Recognition of a Kurthia SH3b domain-containing protein by an antibody Fv

The target, an SH3b domain-containing protein from Kurthia, or possibly one domain of it: MANRQTLSDIVTDCFKEQLMTNYVAKNPVYVRSGPGTGYEALGYLEKDEVVGVFCTAGAWCKVQFHHQIGYVNKLYLQELS

The starting antibody Fv: VH: EVQLQQSGTVLARPGASVKMSCKASGYTFTDYDIHWVKQRPGQGLEWIGTISPGSGVTSYNQKFKGKAKLTAVTSASTAYMEVSSLTNEDSAVYYCTRIPDGDYDKNAYWGQGTSVTVSS VL: DVLMTQTPLSLPVSLGDQASISCRSSQSLELKENLFILEWYLQKPGQSPKLLIYKASDRASGVPDRFSGSGSGTDFTLKISRVEAEDLGVYYCFQTFGKPTFGGGTKLEIK

Backbone model:
Amino acid sequence: MANRQTLSDIVTDCFKEQLMTNYVAKNPVYVRSGPGTGYEALGYLEKDEVVGVFCTAGAWCKVQFHHQIGYVNKLYLQELS
Amino acid sequence: EVQLQQSGTVLARPGASVKMSCKASGYTFTDYDIHWVKQRPGQGLEWIGTISPGSGVTSYNQKFKGKAKLTAVTSASTAYMEVSSLTNEDSAVYYCTRIPDGDYDKNAYWGQGTSVTVSS
Amino acid sequence: DVLMTQTPLSLPVSLGDQASISCRSSQSLELKENLFILEWYLQKPGQSPKLLIYKASDRASGVPDRFSGSGSGTDFTLKISRVEAEDLGVYYCFQTFGKPTFGGGTKLEIK
């Protein structure tokens, strides 16, 4: 198992990020409490809503959602350039 | 055509473990979560847990924490579930499924199920 | 935890009848106005479940228009305008607003 990061390691590294990059929701999408559809919904992004993304782990972006941390499926987001 | 193909029937003894597979094709495996669902004979559907294959992050029904372990091998486009410390209550058909995730998914895809029988 | 209660448990019908199946959640499934995280599945005997309705009211691809979903908040209904033999089986509601949970199922069967 040398050289292979565990899931816990990937999520932990993502959590350490303090800088955000702006993304926009391409379509309406749920904001989850964790990185997966098996986690509870916290809320919702409208189409064209901008969010700050701290990092991406697989298919899930860790985002600033109001005053808390949320997770959004990256298929629904596009990086602003 | 999205397909989820599951491994074959398992006959197991009490106390053993079983590891079953769910091979995905027809889409980018790491873009979608895989859910696992249990159905005992003549009973309803029960959610076990979810894995996000790209990161390997999991979420479990508390009832199955420690009982089921979800993993994925992205190079093989295959999700796995291991059920440990088998008892008669674990005799069931187990499904893997990719379900809608908001406004854009218009269909769900289910494996054909893996039947597990735990003999006393 | 979100509990999903389906009624009736068994619904005997004649072919051509209208059928109505209810699903009630212990919490609202509304994320915003007219957006509900609720699905309906049909499992025919010996088969895997098949998606009928998502977002409470949107038909999945290939699902006939005799199936319709409605409801809001905690109360949801699946209707079948004219039951056909291929519609027989067990219907489940399913939510992912909270931790995913299924309803207990409603068996649609011939009288």

Antibody residues carry the prefix VH or VL, and residues without a prefix belong to the target. Numbering runs sequentially along each chain and follows no antibody scheme. All structures are computed, and the effect of each replacement is deduced from a model's assessment of the predicted interface, not from measurement.

The site centres on the target loop from P35 to A41 and the strand residues Y30, R32, Y44 and W60. In the starting complex, CDR-H1 and CDR-H2 meet this loop and W60, with CDR-H1 also resting on L75 in a helix. CDR-H3 reaches N27, P28 and Y76. CDR-L1 covers Y30 and Y44 and forms a salt bridge with E46, while CDR-L3 hydrogen-bonds to R32 and A41. Each design is compared with the parent sequence, the best one found up to that point.

The replacement VH D33M, in CDR-H1, gives a large predicted loss. The parent aspartate hydrogen-bonds to the backbone and side chain of T37 and to W60, and lies against both residues. Methionine is longer and cannot accept hydrogen bonds as a carboxylate does, which is a plausible cause. The model finds no reliable placement for this antibody, so the new contacts are unknown.

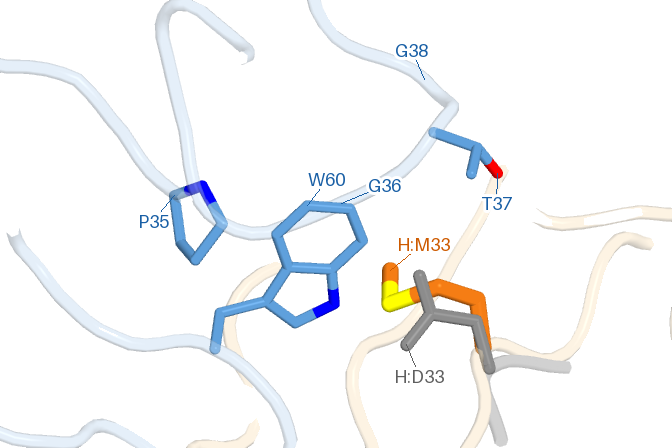
VH D33M, with the old side chain in gray, the new one in orange, and target residues P35 to G38 and W60 in blue. In every panel, a dashed line is a polar contact in that particular model; the text goes by what most predictions agree on, which may be fewer bonds.

VH D33L is predicted to be severely damaging. Leucine branches at the same carbon as aspartate, but it presents methyl groups where T37 and W60 had oxygen partners. Again the complex is too uncertain to interpret in detail, though the result suggests that a similar outline cannot substitute for polar chemistry.

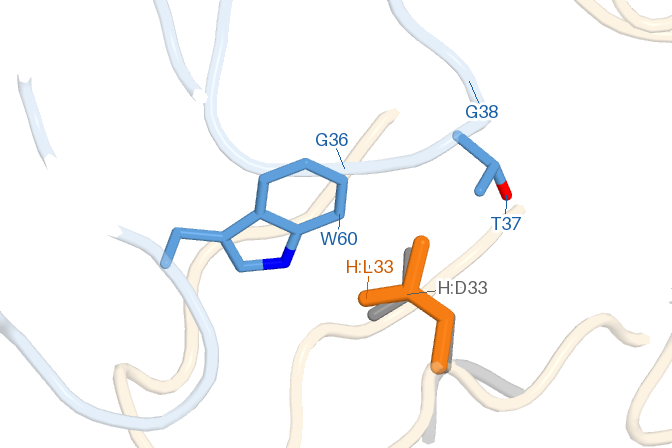
VH D33L beside target residues G36, T37, G38 and W60.

With VH D33E, predicted affinity is lower. Glutamate keeps the charge and the hydrogen bond to W60, and it lies against G36, T37 and W60, but the hydrogen bonds to T37 disappear. VH S52 also loses its bonds to W60 and the P35 backbone. The extra methylene probably carries the carboxylate out of position, so reach appears to matter as well as charge.

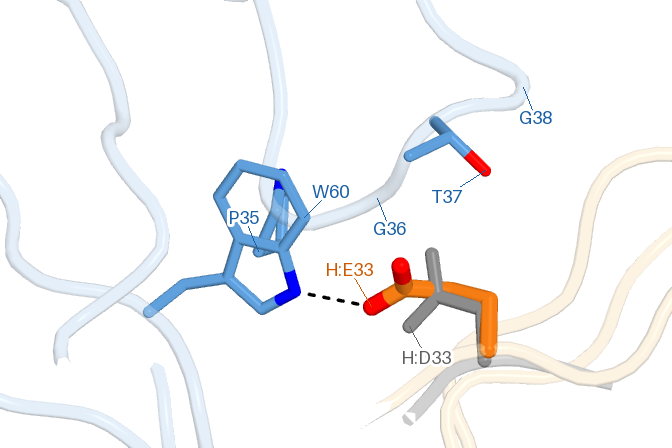
VH D33E with the target segment P35 to G38 and W60.

A design carrying VL G98E, in CDR-L3, is less likely to bind, by the model. Glycine only grazes E40, whereas glutamate brings its own negative charge close to that acid. Repulsion is the likely explanation. New contacts elsewhere, from VH D101 to the Y30 backbone, VL L31 to L42 and VL K55 to Y44, do not compensate.

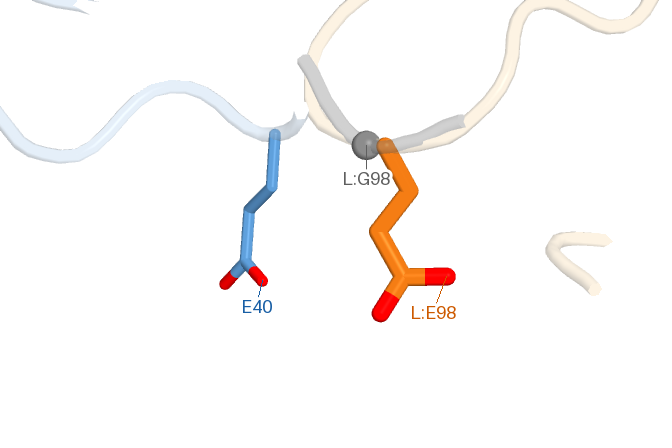
VL G98E and target residue E40.

At the adjacent position, VL F97L is predicted to be tolerated, with no clear advantage, and is not adopted. Phenylalanine and leucine make the same backbone-to-backbone hydrogen bond with A41, which needs no aromatic ring. The bonds from VH D101 to Y30 and from VL K55 to Y44 appear here too, without shifting the outcome.

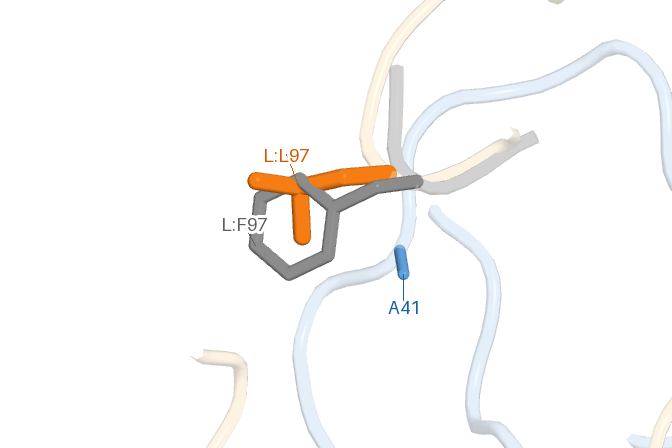
VL F97L next to target residue A41.

VH G102M, in CDR-H3, leaves predicted affinity essentially unchanged. Glycine has only marginal contact with Y30 and Y76, while methionine settles against P28, V29 and Y30. The added packing may be offset by the cost of ordering a flexible side chain or of losing glycine's backbone freedom. The parent sequence keeps glycine.

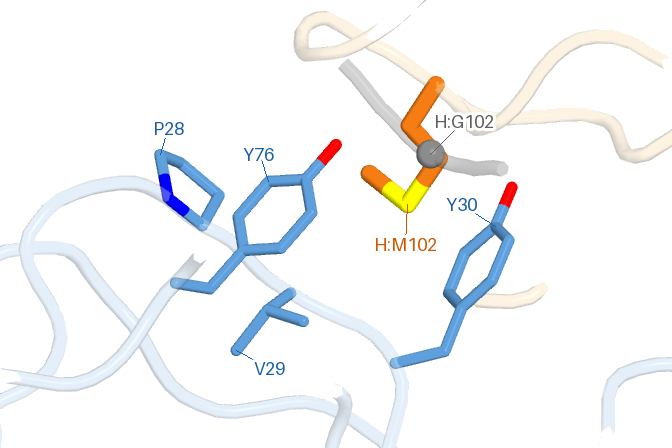
VH G102M among target residues P28, V29, Y30 and Y76.

The combination VH D33V + VH G56F is predicted to diminish binding sharply, and it yields no dependable model of the complex. Valine removes the carboxylate that engages T37 and W60, and phenylalanine adds bulk at a CDR-H2 position that had no consistent target contact. The earlier designs suggest that losing the aspartate could be enough, but the effect of VH G56F is not separated from it.

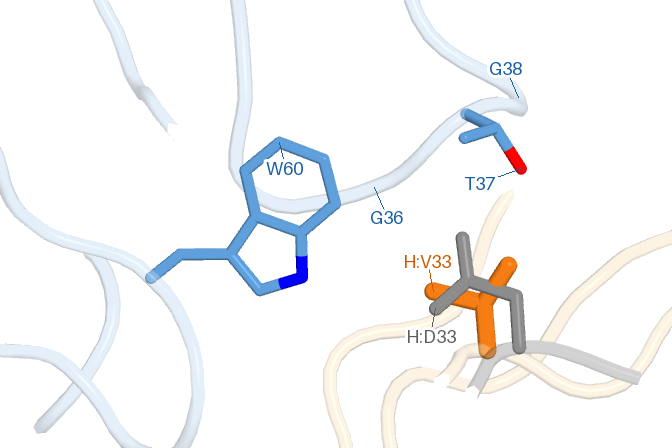
VH D33V with target residues G36 to G38 and W60.

The combination VH G54A + VL L35V brings a predicted gain and becomes the parent sequence. In CDR-H2, the alanine methyl turns a glancing approach to G58 into a packing contact. In CDR-L1, the shorter valine stays against Y44 but gives up leucine's contact with Y30. This design alone cannot divide the credit between them. The bonds from VH D101 to Y30 and VL K55 to Y44 also form, although both have already appeared without a predicted gain.

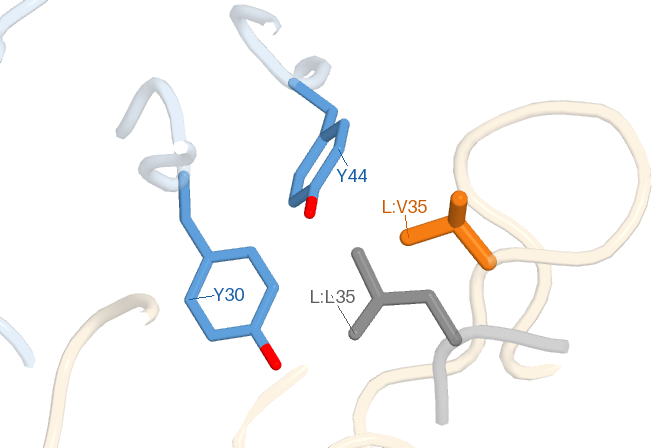
VL L35V beside the target tyrosines Y30 and Y44.

VH T58I, in CDR-H2, is neutral by the model and is not carried forward. Threonine in this parent only brushes Y39, and isoleucine does the same. Both side chains are beta-branched, and the target seems indifferent to whether this one bears a hydroxyl.

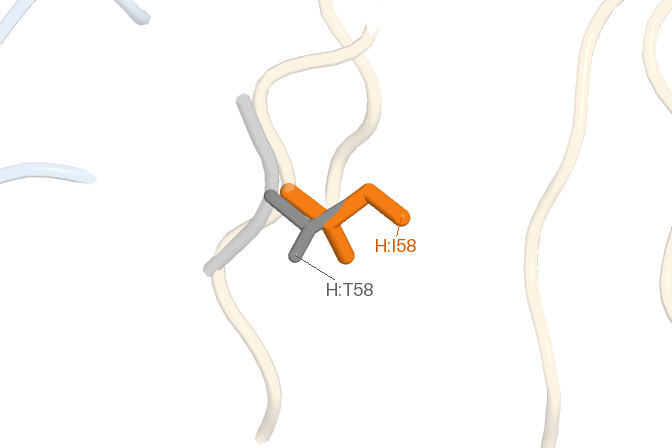
VH T58I, with no target residue near enough to be drawn.

VL F97K is predicted to boost binding strongly, and it joins the parent sequence. The backbone hydrogen bond to A41 persists, while VH D33 loses its bond to W60 and VH D101 its packing against Y30. These contacts do not explain the improvement. Lysine may complement the negative charge of nearby E40, an inference consistent with the neutral leucine here and the unfavorable glutamate next door, but no salt bridge is seen.

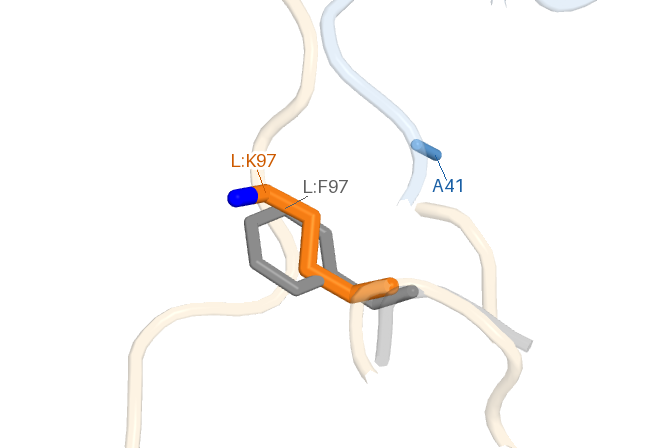
VL F97K next to target residue A41.

With VH P100F + VL L31Y, the antibody is much less likely to bind, by the model. In CDR-H3, proline lightly touches Y30, and phenylalanine finds no stable partner. In CDR-L1, leucine fits against Y30, A41, G43 and Y44, whereas tyrosine keeps only G43 and Y44. Backbone hydrogen bonds from VH D101 to Y30 and VH G102 to Y76 vanish, as does the packing of VL K55 against Y30, although VH D33 regains its bond to W60. Either ring, or both, may disturb the fit around Y30.

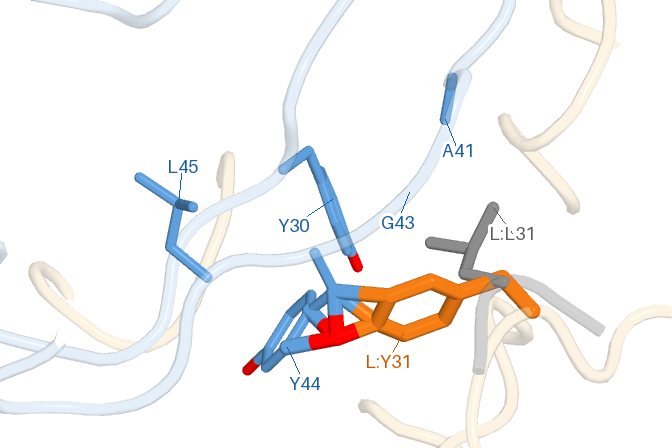
VL L31Y with target residues Y30, A41, G43, Y44 and L45.

The CDR-H3 replacement VH Y104F produces neither a predicted gain nor a loss. The ring remains against N27 and Y76, though contact with L75 lapses. The hydroxyl therefore seems to contribute little, and the parent sequence retains tyrosine.

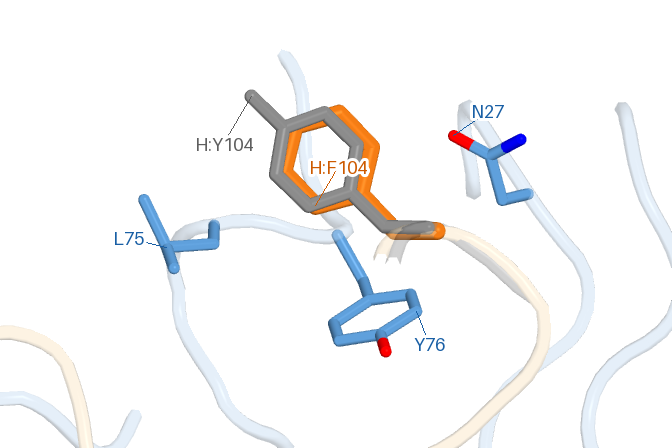
VH Y104F near target residues N27, L75 and Y76.

Predicted affinity is lower after VH S55N in CDR-H2. Serine sits at the margin of I10, and asparagine skims P35 and A57 without forming a hydrogen bond to the target. Elsewhere, VH Y104 loses contact with L75, but that same loss is tolerated in the preceding design. The contacts offer no clear explanation.

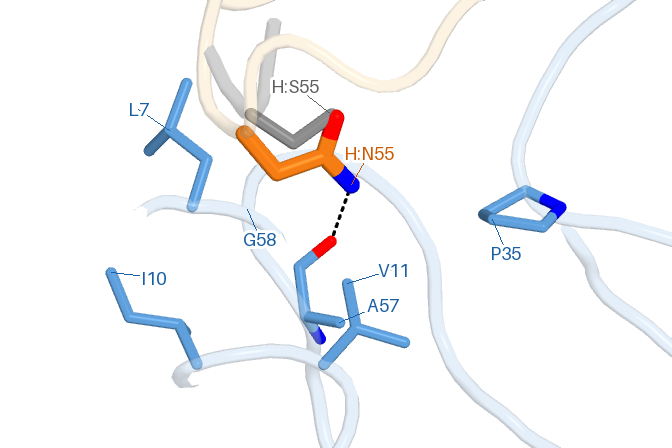
VH S55N with target residues including L7, I10, P35 and A57.

VH G102L incurs a large predicted loss. In the current parent, the glycine backbone hydrogen-bonds to Y76. Leucine trades this for contact with V29, and its neighbors lose their backbone pairing, VH D101 with Y30 and VH D103 with P28. VH D101 also leaves T37. Since methionine is tolerated in the starting sequence, a side chain is not excluded as such. Leucine's branching may displace the loop, or the loop may be less accommodating in this parent.

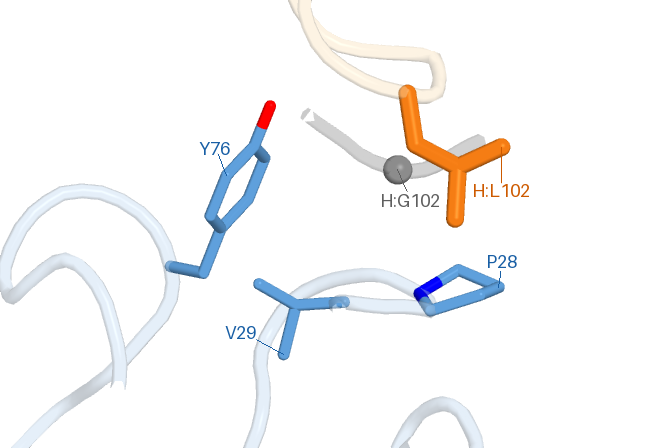
VH G102L among target residues P28, V29 and Y76.

One residue earlier, VH D101A is predicted to be damaging. Alanine preserves the backbone bond to Y30 and the contact with Y76 but no longer reaches T37. Hydrogen bonds gained by VH D33 with W60, VH D103 with Y44 and VH Y104 with Y76 do not make up the difference. The aspartate side chain appears to matter, perhaps through its fit against T37 or its charge near R32.

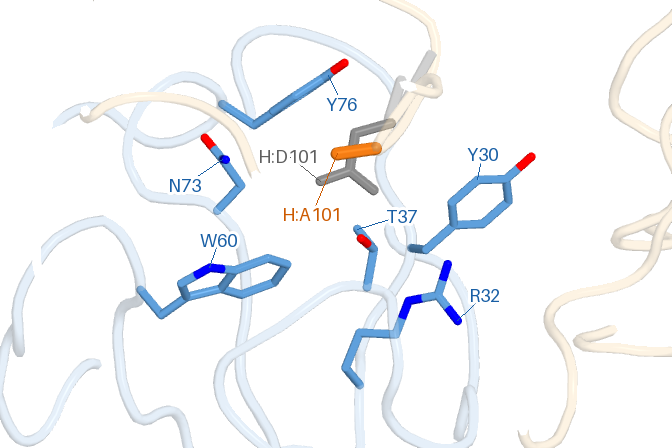
VH D101A with target residues Y30, R32, T37, W60, N73 and Y76.

VH S59V, in CDR-H2, is predicted to be advantageous and enters the parent sequence. Serine touches G38 and hydrogen-bonds to its backbone. Valine gives up that bond but lies against both G38 and Y39. A hydroxyl must shed water to bond with the target, so its net contribution can be small, and nonpolar contact with the tyrosine is plausibly worth more here.

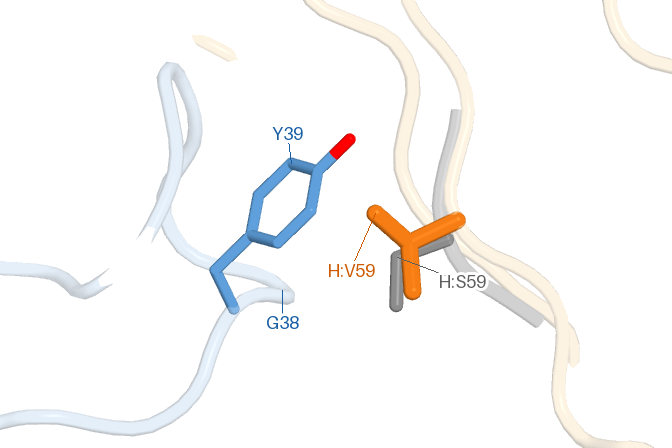
VH S59V beside target residues G38 and Y39.

VL V35L, which restores the starting residue, is predicted to diminish binding. Both side chains contact Y44, but with leucine present VL K55 no longer rests against Y30. The smaller valine may leave room for that arrangement. This single replacement indicates that valine is useful in its own right, at least in this parent, and it stays.

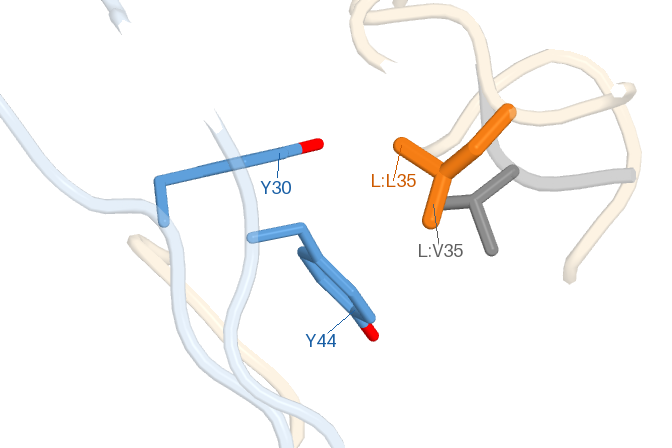
VL V35L with target residues Y30 and Y44.

The reversion VL K97F gives a predicted loss, so lysine is retained. The backbone bond to A41 is the same with either residue and cannot account for the difference. The preference for lysine now holds in two backgrounds, as would be expected if its charge or polarity suits the surface near E40.

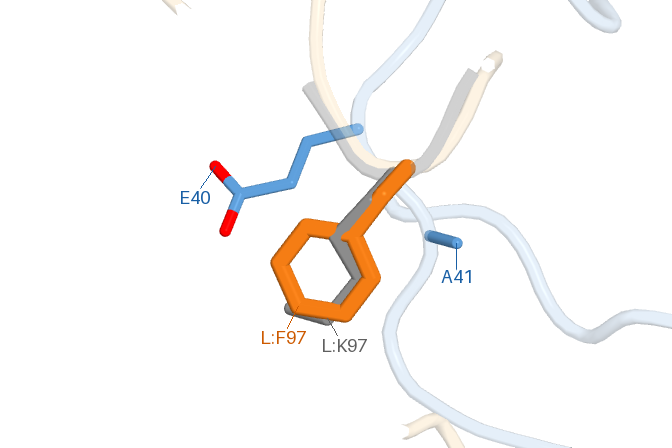
VL K97F with target residues E40 and A41.

The best design overall carries VH G54A + VH S59V + VL L35V + VL F97K. Its predicted affinity is much higher than that of the starting antibody, and its interface is modelled with confidence.

Its sequence is: VH: EVQLQQSGTVLARPGASVKMSCKASGYTFTDYDIHWVKQRPGQGLEWIGTISPASGVTVYNQKFKGKAKLTAVTSASTAYMEVSSLTNEDSAVYYCTRIPDGDYDKNAYWGQGTSVTVSS VL: DVLMTQTPLSLPVSLGDQASISCRSSQSLELKENVFILEWYLQKPGQSPKLLIYKASDRASGVPDRFSGSGSGTDFTLKISRVEAEDLGVYYCFQTKGKPTFGGGTKLEIK

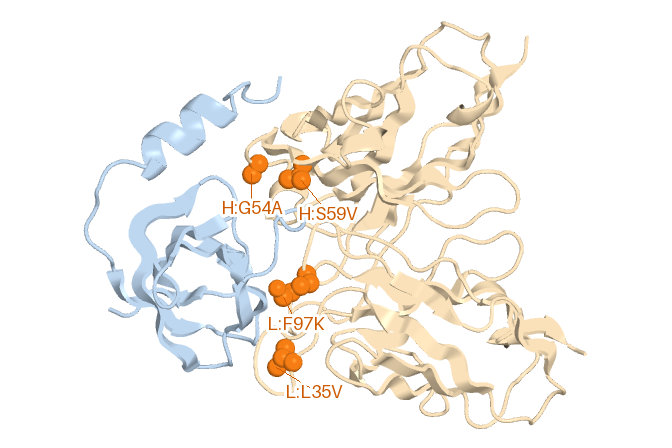
The whole final complex, with the target in pale blue, the antibody in pale orange, and side chains that differ from the start as orange spheres.

The predictions favor a binder that meets T37 with precisely placed polar groups. VH D33 and VH H35 hydrogen-bond to this threonine, and no replacement tried for the aspartate is tolerated, even glutamate. Around them, compact nonpolar residues suit the surface: VH V57 against L7, P35 and Y39, VH V59 against G38 and Y39, and VH A54 against G58, although the alanine is never tested alone. CDR-H3 contributes backbone hydrogen bonds to P28, Y30 and Y76. Aspartate is favored over alanine at VH 101, where it forms a salt bridge with R32 in the final model, and either tyrosine or phenylalanine serves at VH 104.

On the light chain, the favored arrangement surrounds Y30 and Y44 with VL L31, VL V35, VL I37 and VL K55, and pairs VL K32 with E46 and VL T96 with R32. Valine is preferred to leucine at VL 35, and lysine to phenylalanine at VL 97. The predictions argue against hydrophobic residues at VH 33, an acid facing E40, asparagine at VH 55, leucine at VH 102, and aromatic rings introduced together at VH 100 and VL 31.